The target was a PIN domain-containing protein.

Target sequence: MFGLDTNVLVRYIAQDDPKQSKIATELIETKLSDDVPGYITAIAVVEVFWVLKRSYKVEKENLIDILSKLLTTKKFVIENHREVWRALRVYQKGNGDFSDALIATLCLNNDCAAVYTFDKKACSVGMTRLDK

Starting nanobody (VHH), numbered sequentially along the chain: QVQLVESGGGLVQAGGSLRLSCAASGSLDDLIAMGWYRQAPGKQRELVAVITDFDVTNYADSVEGRSTISSDNAKNTVYLQLSSLKPEDTAVYYCNARFLDDSTASGTADYWGQGTQVTVSS

Structure prediction before any mutation:
Amino acid sequence: MFGLDTNVLVRYIAQDDPKQSKIATELIETKLSDDVPGYITAIAVVEVFWVLKRSYKVEKENLIDILSKLLTTKKFVIENHREVWRALRVYQKGNGDFSDALIATLCLNNDCAAVYTFDKKACSVGMTRLDK
Amino acid sequence: QVQLVESGGGLVQAGGSLRLSCAASGSLDDLIAMGWYRQAPGKQRELVAVITDFDVTNYADSVEGRSTISSDNAKNTVYLQLSSLKPEDTAVYYCNARFLDDSTASGTADYWGQGTQVTVSS
């Protein structure tokens, strides 16, 4: 099993660097298998989301499409897969950021009564404002 | 337990079309994706198309532009429409359902149908 860093995933998804995207594609499509999967941390998923949103200006609907495909790829093992999947669903339905949805989902999975924030938009993904 | 029932395979002339269906039953709460794989004699099973619980589709290069995967959530059924069929499309087509499963090392589990034969003649 091999770990996949954020930049390898971004090169594979975006196909925007002739050398690095070719190398990333060869790794993922020919070296990885169901028996030798790629491991992706929850932090790397959040970083992929952020890079695509901020640097590549990818819109919400396409971010959901990309992450949904990433999280259902048979060759990938996802850290906290259930929480990451639920966070994507919460993100789809709310106005908050994906990272806030994941924070909220991880906290609720650990029996937190509330998840506090100062950010108004984070309330749409399950957080509670402290200063209202 | 999850059960998958495929239908719609058969013999078809090159250039023709087929619609495969797969009905899922049982406990479906943790279902994240359904799809179709195929296996020709002497070859490995390969992806054809997948649809996620977000209705996001992905296709193998070999069938892109000639296939459409869709879902009917009311019937828990996934369809694969294949068109412009070629002899190279001859294979056993398997329905797949992928679930979240905390008991596995990968965190997911796959369930498979029995397969349906598609034969494309020239």

All structures and binding outcomes here were predicted by computation, and none came from an assay.

The first mutation, F54Y in the binder's CDR2, was predicted to impair binding severely. Phe54 had nestled among target Ile64, Ser68, Trp85, Leu88, Arg89 and Gln92, but the tyrosine variant could not be placed reliably. Tyrosine adds only a hydroxyl, which suggested that this partly hydrophobic pocket had little room to spare. The starting design remained the current lead.

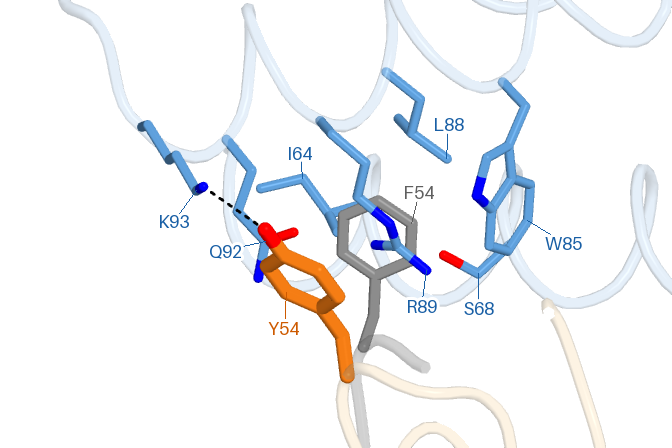
F54Y, with the old side chain in gray, the new one in orange and target residues, including Ile64, Trp85, Leu88 and Arg89, in blue. Only one of the repeated predictions is pictured each time, with dashes for its possible hydrogen bonds; the text goes by what most predictions agree on, which may be fewer bonds.

Carrying A109T in CDR3, the binder was predicted to attach about as firmly as the current lead. Neither alanine nor threonine made lasting contact with the target, so the added bulk and hydroxyl presumably had nothing to engage. Ala109 was kept.

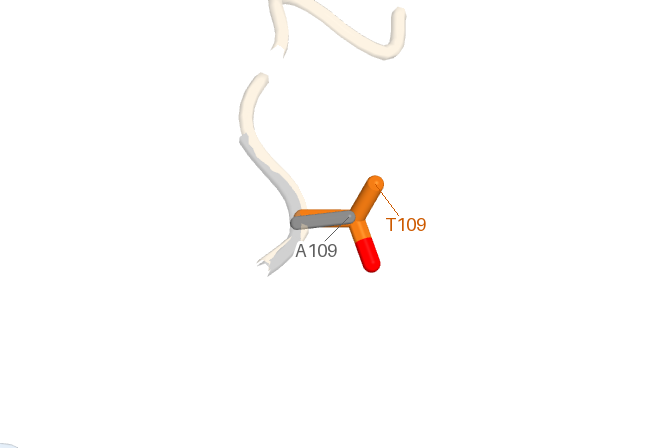
A109T, with no target residue near enough to be drawn.

With R98K in CDR3, the modelled interaction was strongly disfavoured. Arg98 had donated a hydrogen bond to the backbone of target Thr72 and lain against target Lys74, whereas lysine gave no convincing complex. Its more concentrated positive charge may have been harder to accommodate beside Lys74. The mutation was dropped.

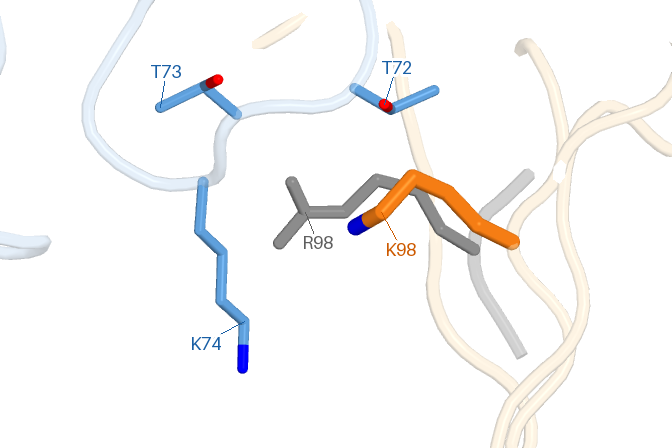
R98K beside target Thr72, Thr73 and Lys74.

For I32T in CDR1, the predicted interface was far worse than that of the current lead. Ile32 had rested against target Thr72 and Trp85, and with threonine the binder's position became uncertain. The smaller, more polar side chain was probably a poor partner for the tryptophan ring, and Ile32 stayed.

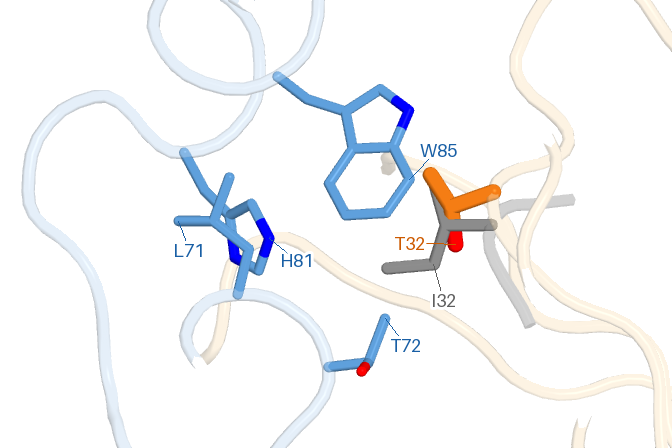
I32T among target Leu71, Thr72, His81 and Trp85.

T52D in CDR2 made little difference to predicted binding. Thr52 had touched target Ser68 and Thr72 and hydrogen-bonded to Ser68. Aspartate kept that bond but leaned on target Trp85, as binder Asp53 now did too, while binder Ile32 lost its contact with Thr72. The gains and losses seemed to cancel, and the mutation was not carried forward.

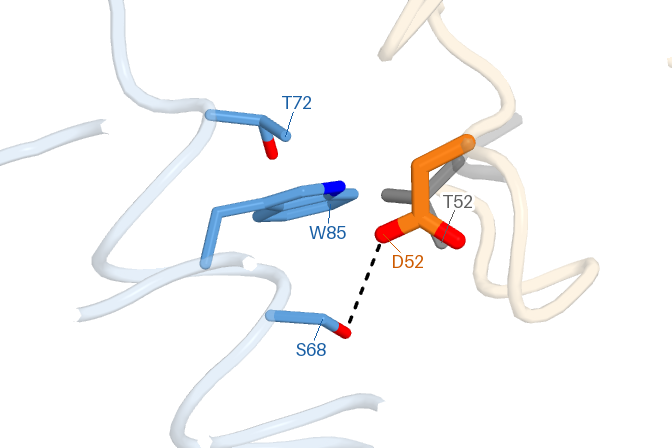
T52D with target Ser68, Thr72 and Trp85.

Carrying S106K in CDR3, the binder was expected to attach more firmly. Ser106 had simply lain against target Val77. Lysine preserved that contact and added a hydrogen bond to the backbone of target Asp34, its long side chain apparently reaching a carbonyl that serine could not. This variant became the current lead.

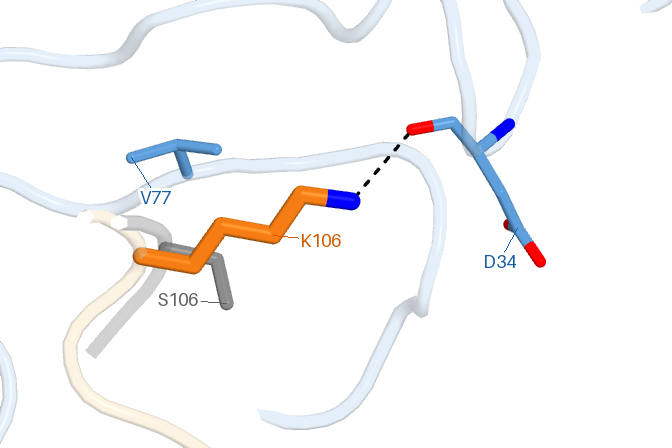
S106K with target Asp34 and Val77.

In the D101S variant, also in CDR3, the computed interaction was disfavoured. Aspartate and serine both only grazed target Arg82, and binder Thr52 regained a hydrogen bond to target Ser68 that the current lead lacked, so the contacts did not explain the decline. A loss of longer-range attraction to Arg82 was one possibility. Asp101 was retained.

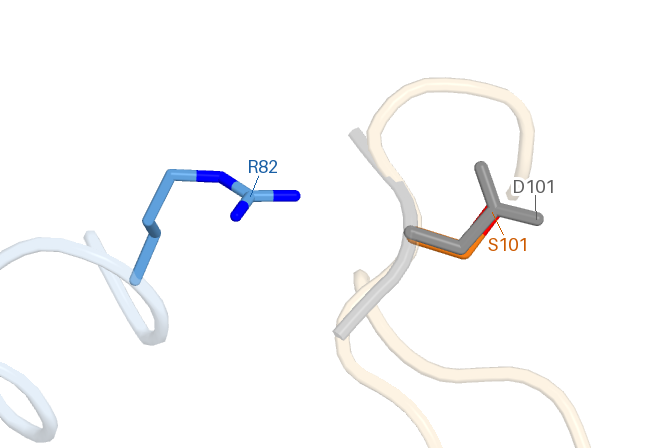
D101S near target Arg82.

At the next CDR3 position, D102K gave a predicted interface far worse than the current lead's. Asp102 had sat against target Arg82 and formed a salt bridge with it, but no dependable binding mode emerged for lysine. Reversing the charge probably turned an attraction into a repulsion, and the variant was set aside.

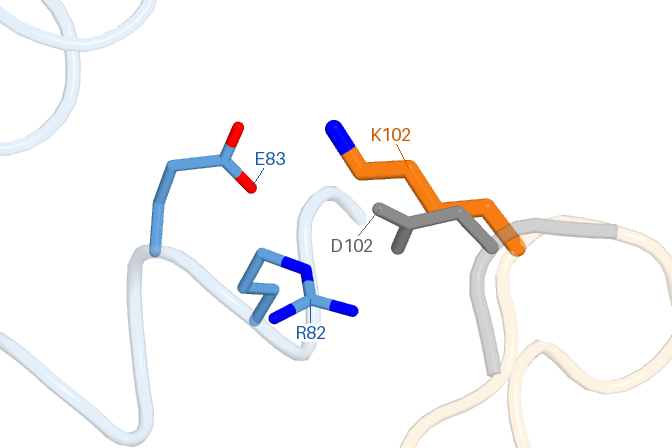
D102K with target Arg82 and Glu83.

D102E was expected to impair binding. Glutamate kept both the packing and the salt bridge with target Arg82, but its extra methylene brought the carboxylate close to the like charge of target Glu83. Elsewhere, binder Arg98 lost its hydrogen bond to the target backbone, made at Thr73 in the current lead, and its charge came close to target Lys74. The shorter acid appeared to reach Arg82 without these costs, so Asp102 stayed.

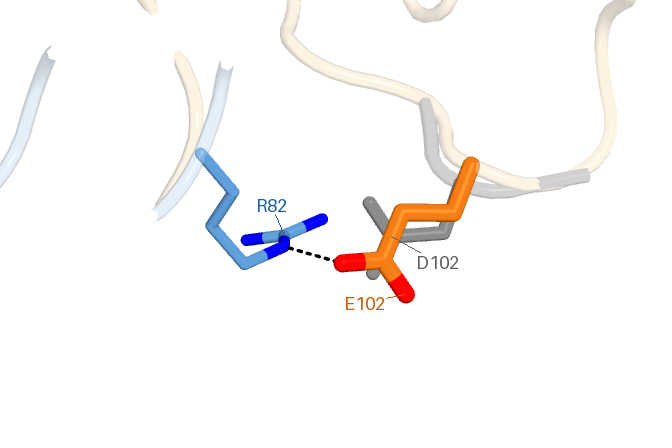
D102E beside target Arg82.

With L100D in CDR3, the binder was predicted to hold the target far less firmly. Leu100 had fitted against target His81, Arg82 and Trp85, while the aspartate variant found no well-defined placement. Although an arginine was nearby, a short, charged side chain was probably costly to bury against the two rings and unable to cover them. Leucine was kept.

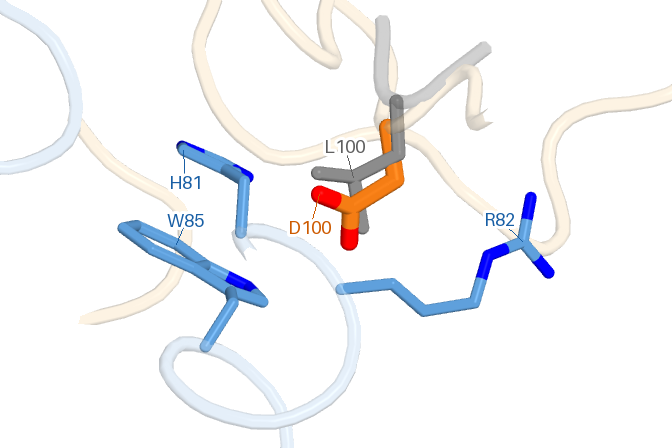
L100D among target His81, Arg82 and Trp85.

Under D102Y, the modelled interaction was heavily disfavoured. The complex, which had included the salt bridge from binder Asp102 to target Arg82, could no longer be predicted with confidence. Taken with the lysine and glutamate variants, this bulky neutral ring suggested that the position needed a negative charge, preferably on a short side chain. The current lead was unchanged.

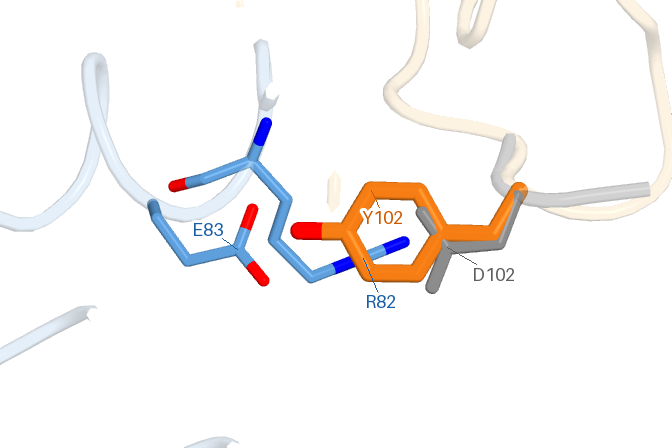
D102Y laid onto the earlier design's pose, with target Arg82 and Glu83.

For T52N in CDR2, the computed interface was better than that of the current lead, in which Thr52 only touched target Ser68 and Thr72. Asparagine kept the Thr72 contact and hydrogen-bonded to both the side chain and the backbone of Ser68. An amide can donate and accept hydrogen bonds at once, which probably suited this polar spot on the helix. The variant, carrying S106K and T52N, became the current lead.

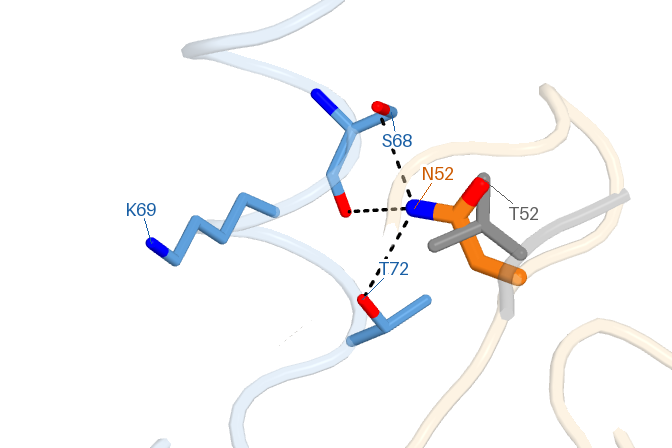
T52N with target Ser68, Lys69 and Thr72.

F54N was predicted to weaken binding. Asparagine still touched target Ser68 and made hydrogen bonds to target Arg89 and Gln92, but gave up the phenyl ring's contacts with Ile64, Trp85 and Leu88. Binder Asp53 also lost its salt bridge and backbone hydrogen bond to Arg89 and settled against Trp85. The new polar bonds apparently did not repay these losses, and Phe54 was retained.

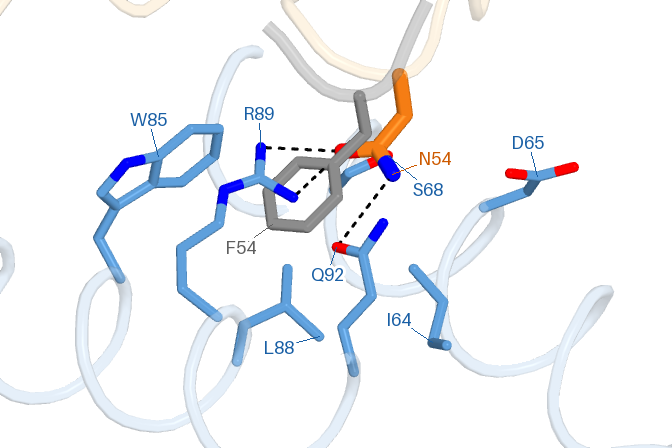
F54N among target Ile64, Ser68, Trp85, Leu88, Arg89 and Gln92.

Carrying F54W, the binder was expected to attach much less firmly. Where phenylalanine had filled the pocket between the target helices bearing Ile64 and Trp85, tryptophan yielded no trustworthy arrangement. Both larger aromatic residues had thus caused steeper drops than the small asparagine, suggesting that overfilling this pocket cost more than underfilling it. The mutation was discarded.

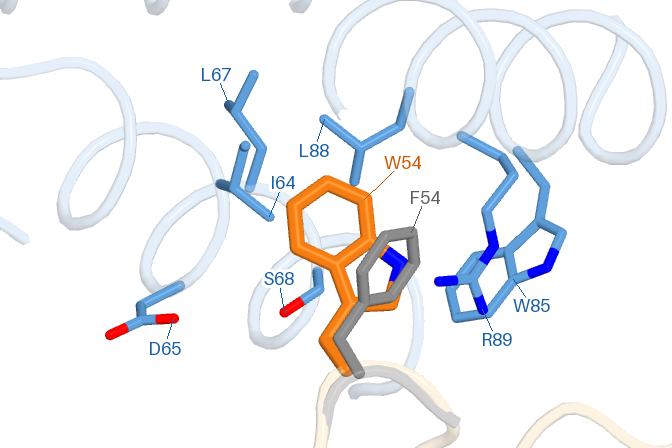
F54W laid onto the earlier design's pose, with target residues including Ile64, Leu67, Trp85 and Leu88.

With N52D, the predicted interaction was disfavoured. Aspartate kept a hydrogen bond to the side chain of target Ser68 and touched target Trp85, but lost the bond to the Ser68 backbone and the contact with Thr72. A carboxylate cannot donate to a backbone carbonyl, which may explain why aspartate had matched threonine earlier yet fell short of asparagine. Asn52 stayed.

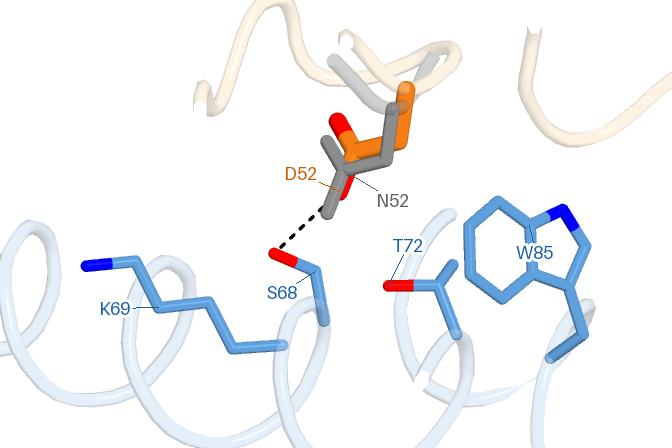
N52D with target Ser68, Lys69, Thr72 and Trp85.

Back in CDR3, the modelled interface for R98P was worse than the current lead's. Arg98 had bonded to the backbone of target Thr73 and lain along target Lys74, whereas proline made no persistent contact. Binder Ala33 and Tyr37 also lost touch with target Thr72 and Lys74, respectively. New hydrogen bonds ran from binder Asn96 to Lys74 and from the binder's Leu100 backbone to target Arg82, and binder Asp53 met target Trp85. These apparently did not make up for proline's short reach and rigid backbone, and the variant was dropped.

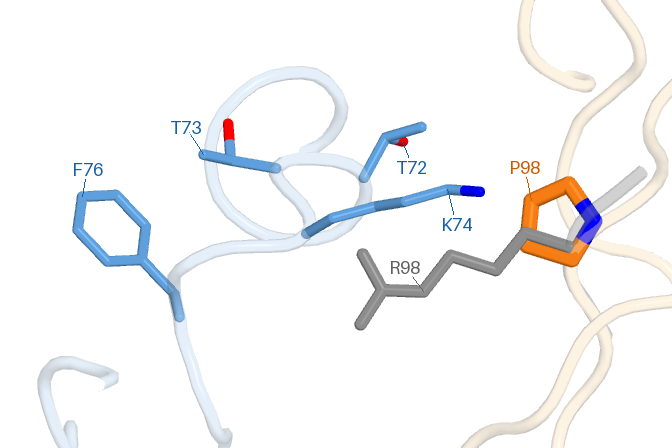
R98P near target Thr72, Thr73, Lys74 and Phe76.

R98M was predicted to improve binding. Methionine gave up arginine's hydrogen bond to the target Thr73 backbone and its contact with Lys74, and rested on target Thr72 instead, while binder Asn96 gained a hydrogen bond to Lys74. A long, neutral side chain plausibly filled the space that proline had left, without setting a positive charge beside Lys74 as arginine and lysine did. R98M joined S106K and T52N in the current lead.

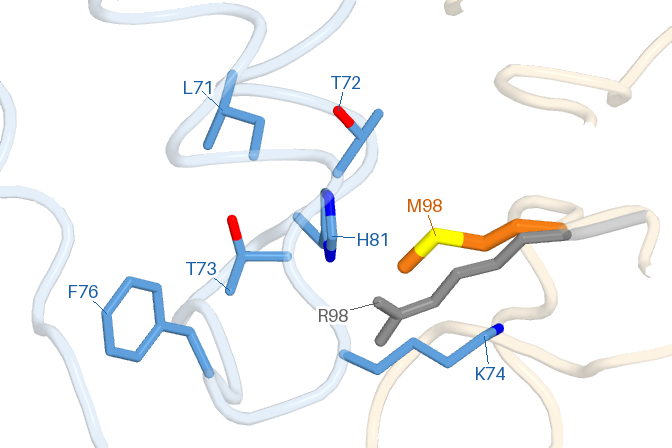
R98M among target Leu71, Thr72, Thr73, Lys74, Phe76 and His81.

Carrying L100Q, the binder was predicted to attach with about equal firmness. Glutamine preserved leucine's contacts with target His81, Arg82 and Trp85 and added a hydrogen bond to His81, while binder Met98 picked up a contact with target Lys74. The new bond may only have offset the cost of burying a polar group. Unlike aspartate, this longer, uncharged residue was tolerated, but it was not carried forward.

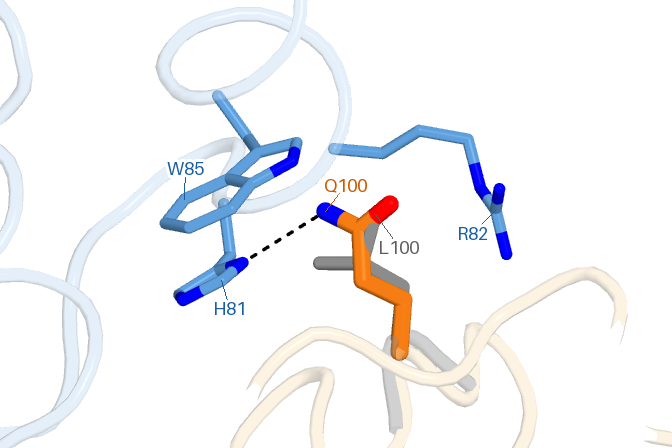
L100Q with target His81, Arg82 and Trp85.

The best design overall combined T52N, R98M and S106K. It was predicted to bind far better than the starting nanobody, and its interface was modelled with confidence.

Final sequence: QVQLVESGGGLVQAGGSLRLSCAASGSLDDLIAMGWYRQAPGKQRELVAVINDFDVTNYADSVEGRSTISSDNAKNTVYLQLSSLKPEDTAVYYCNAMFLDDSTAKGTADYWGQGTQVTVSS

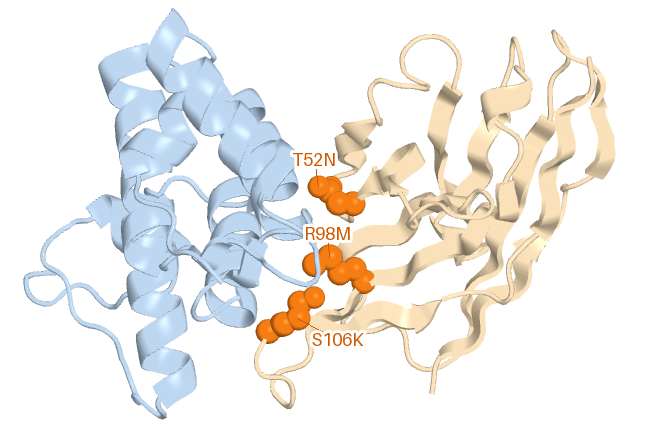
The whole final complex, with the target in pale blue, the binder in pale orange and the side chains changed by T52N, R98M and S106K as orange spheres.

Taken together, the predictions favoured a closely fitted core around target Trp85, formed by binder Ile32, Phe54 and Leu100. Position 54 did best with phenylalanine, position 32 preferred isoleucine to threonine, and position 100 accepted an uncharged side chain of sufficient reach, either leucine or glutamine.

Around that core, they favoured acidic binder residues facing the target's arginines, with Asp30 and Asp102 paired to Arg82, Asp101 nearby, and Asp53 paired to Arg89. They also preferred an amide at binder position 52 to hydrogen-bond with target Ser68, and a neutral, flexible methionine at 98 against target Thr72, leaving target Lys74 to binder Tyr37, Asn96, Asp110 and Trp112. Lysine was preferred to serine at binder position 106, beside target Val77, although its bond to the Asp34 backbone was not evident in the final model.

The changes to avoid, according to the predictions, were larger rings at binder position 54, small polar residues at 32 or 54, aspartate at 100, lysine or proline at 98, removing the negative charge at 101 or 102, and lengthening the acid at 102 towards target Glu83.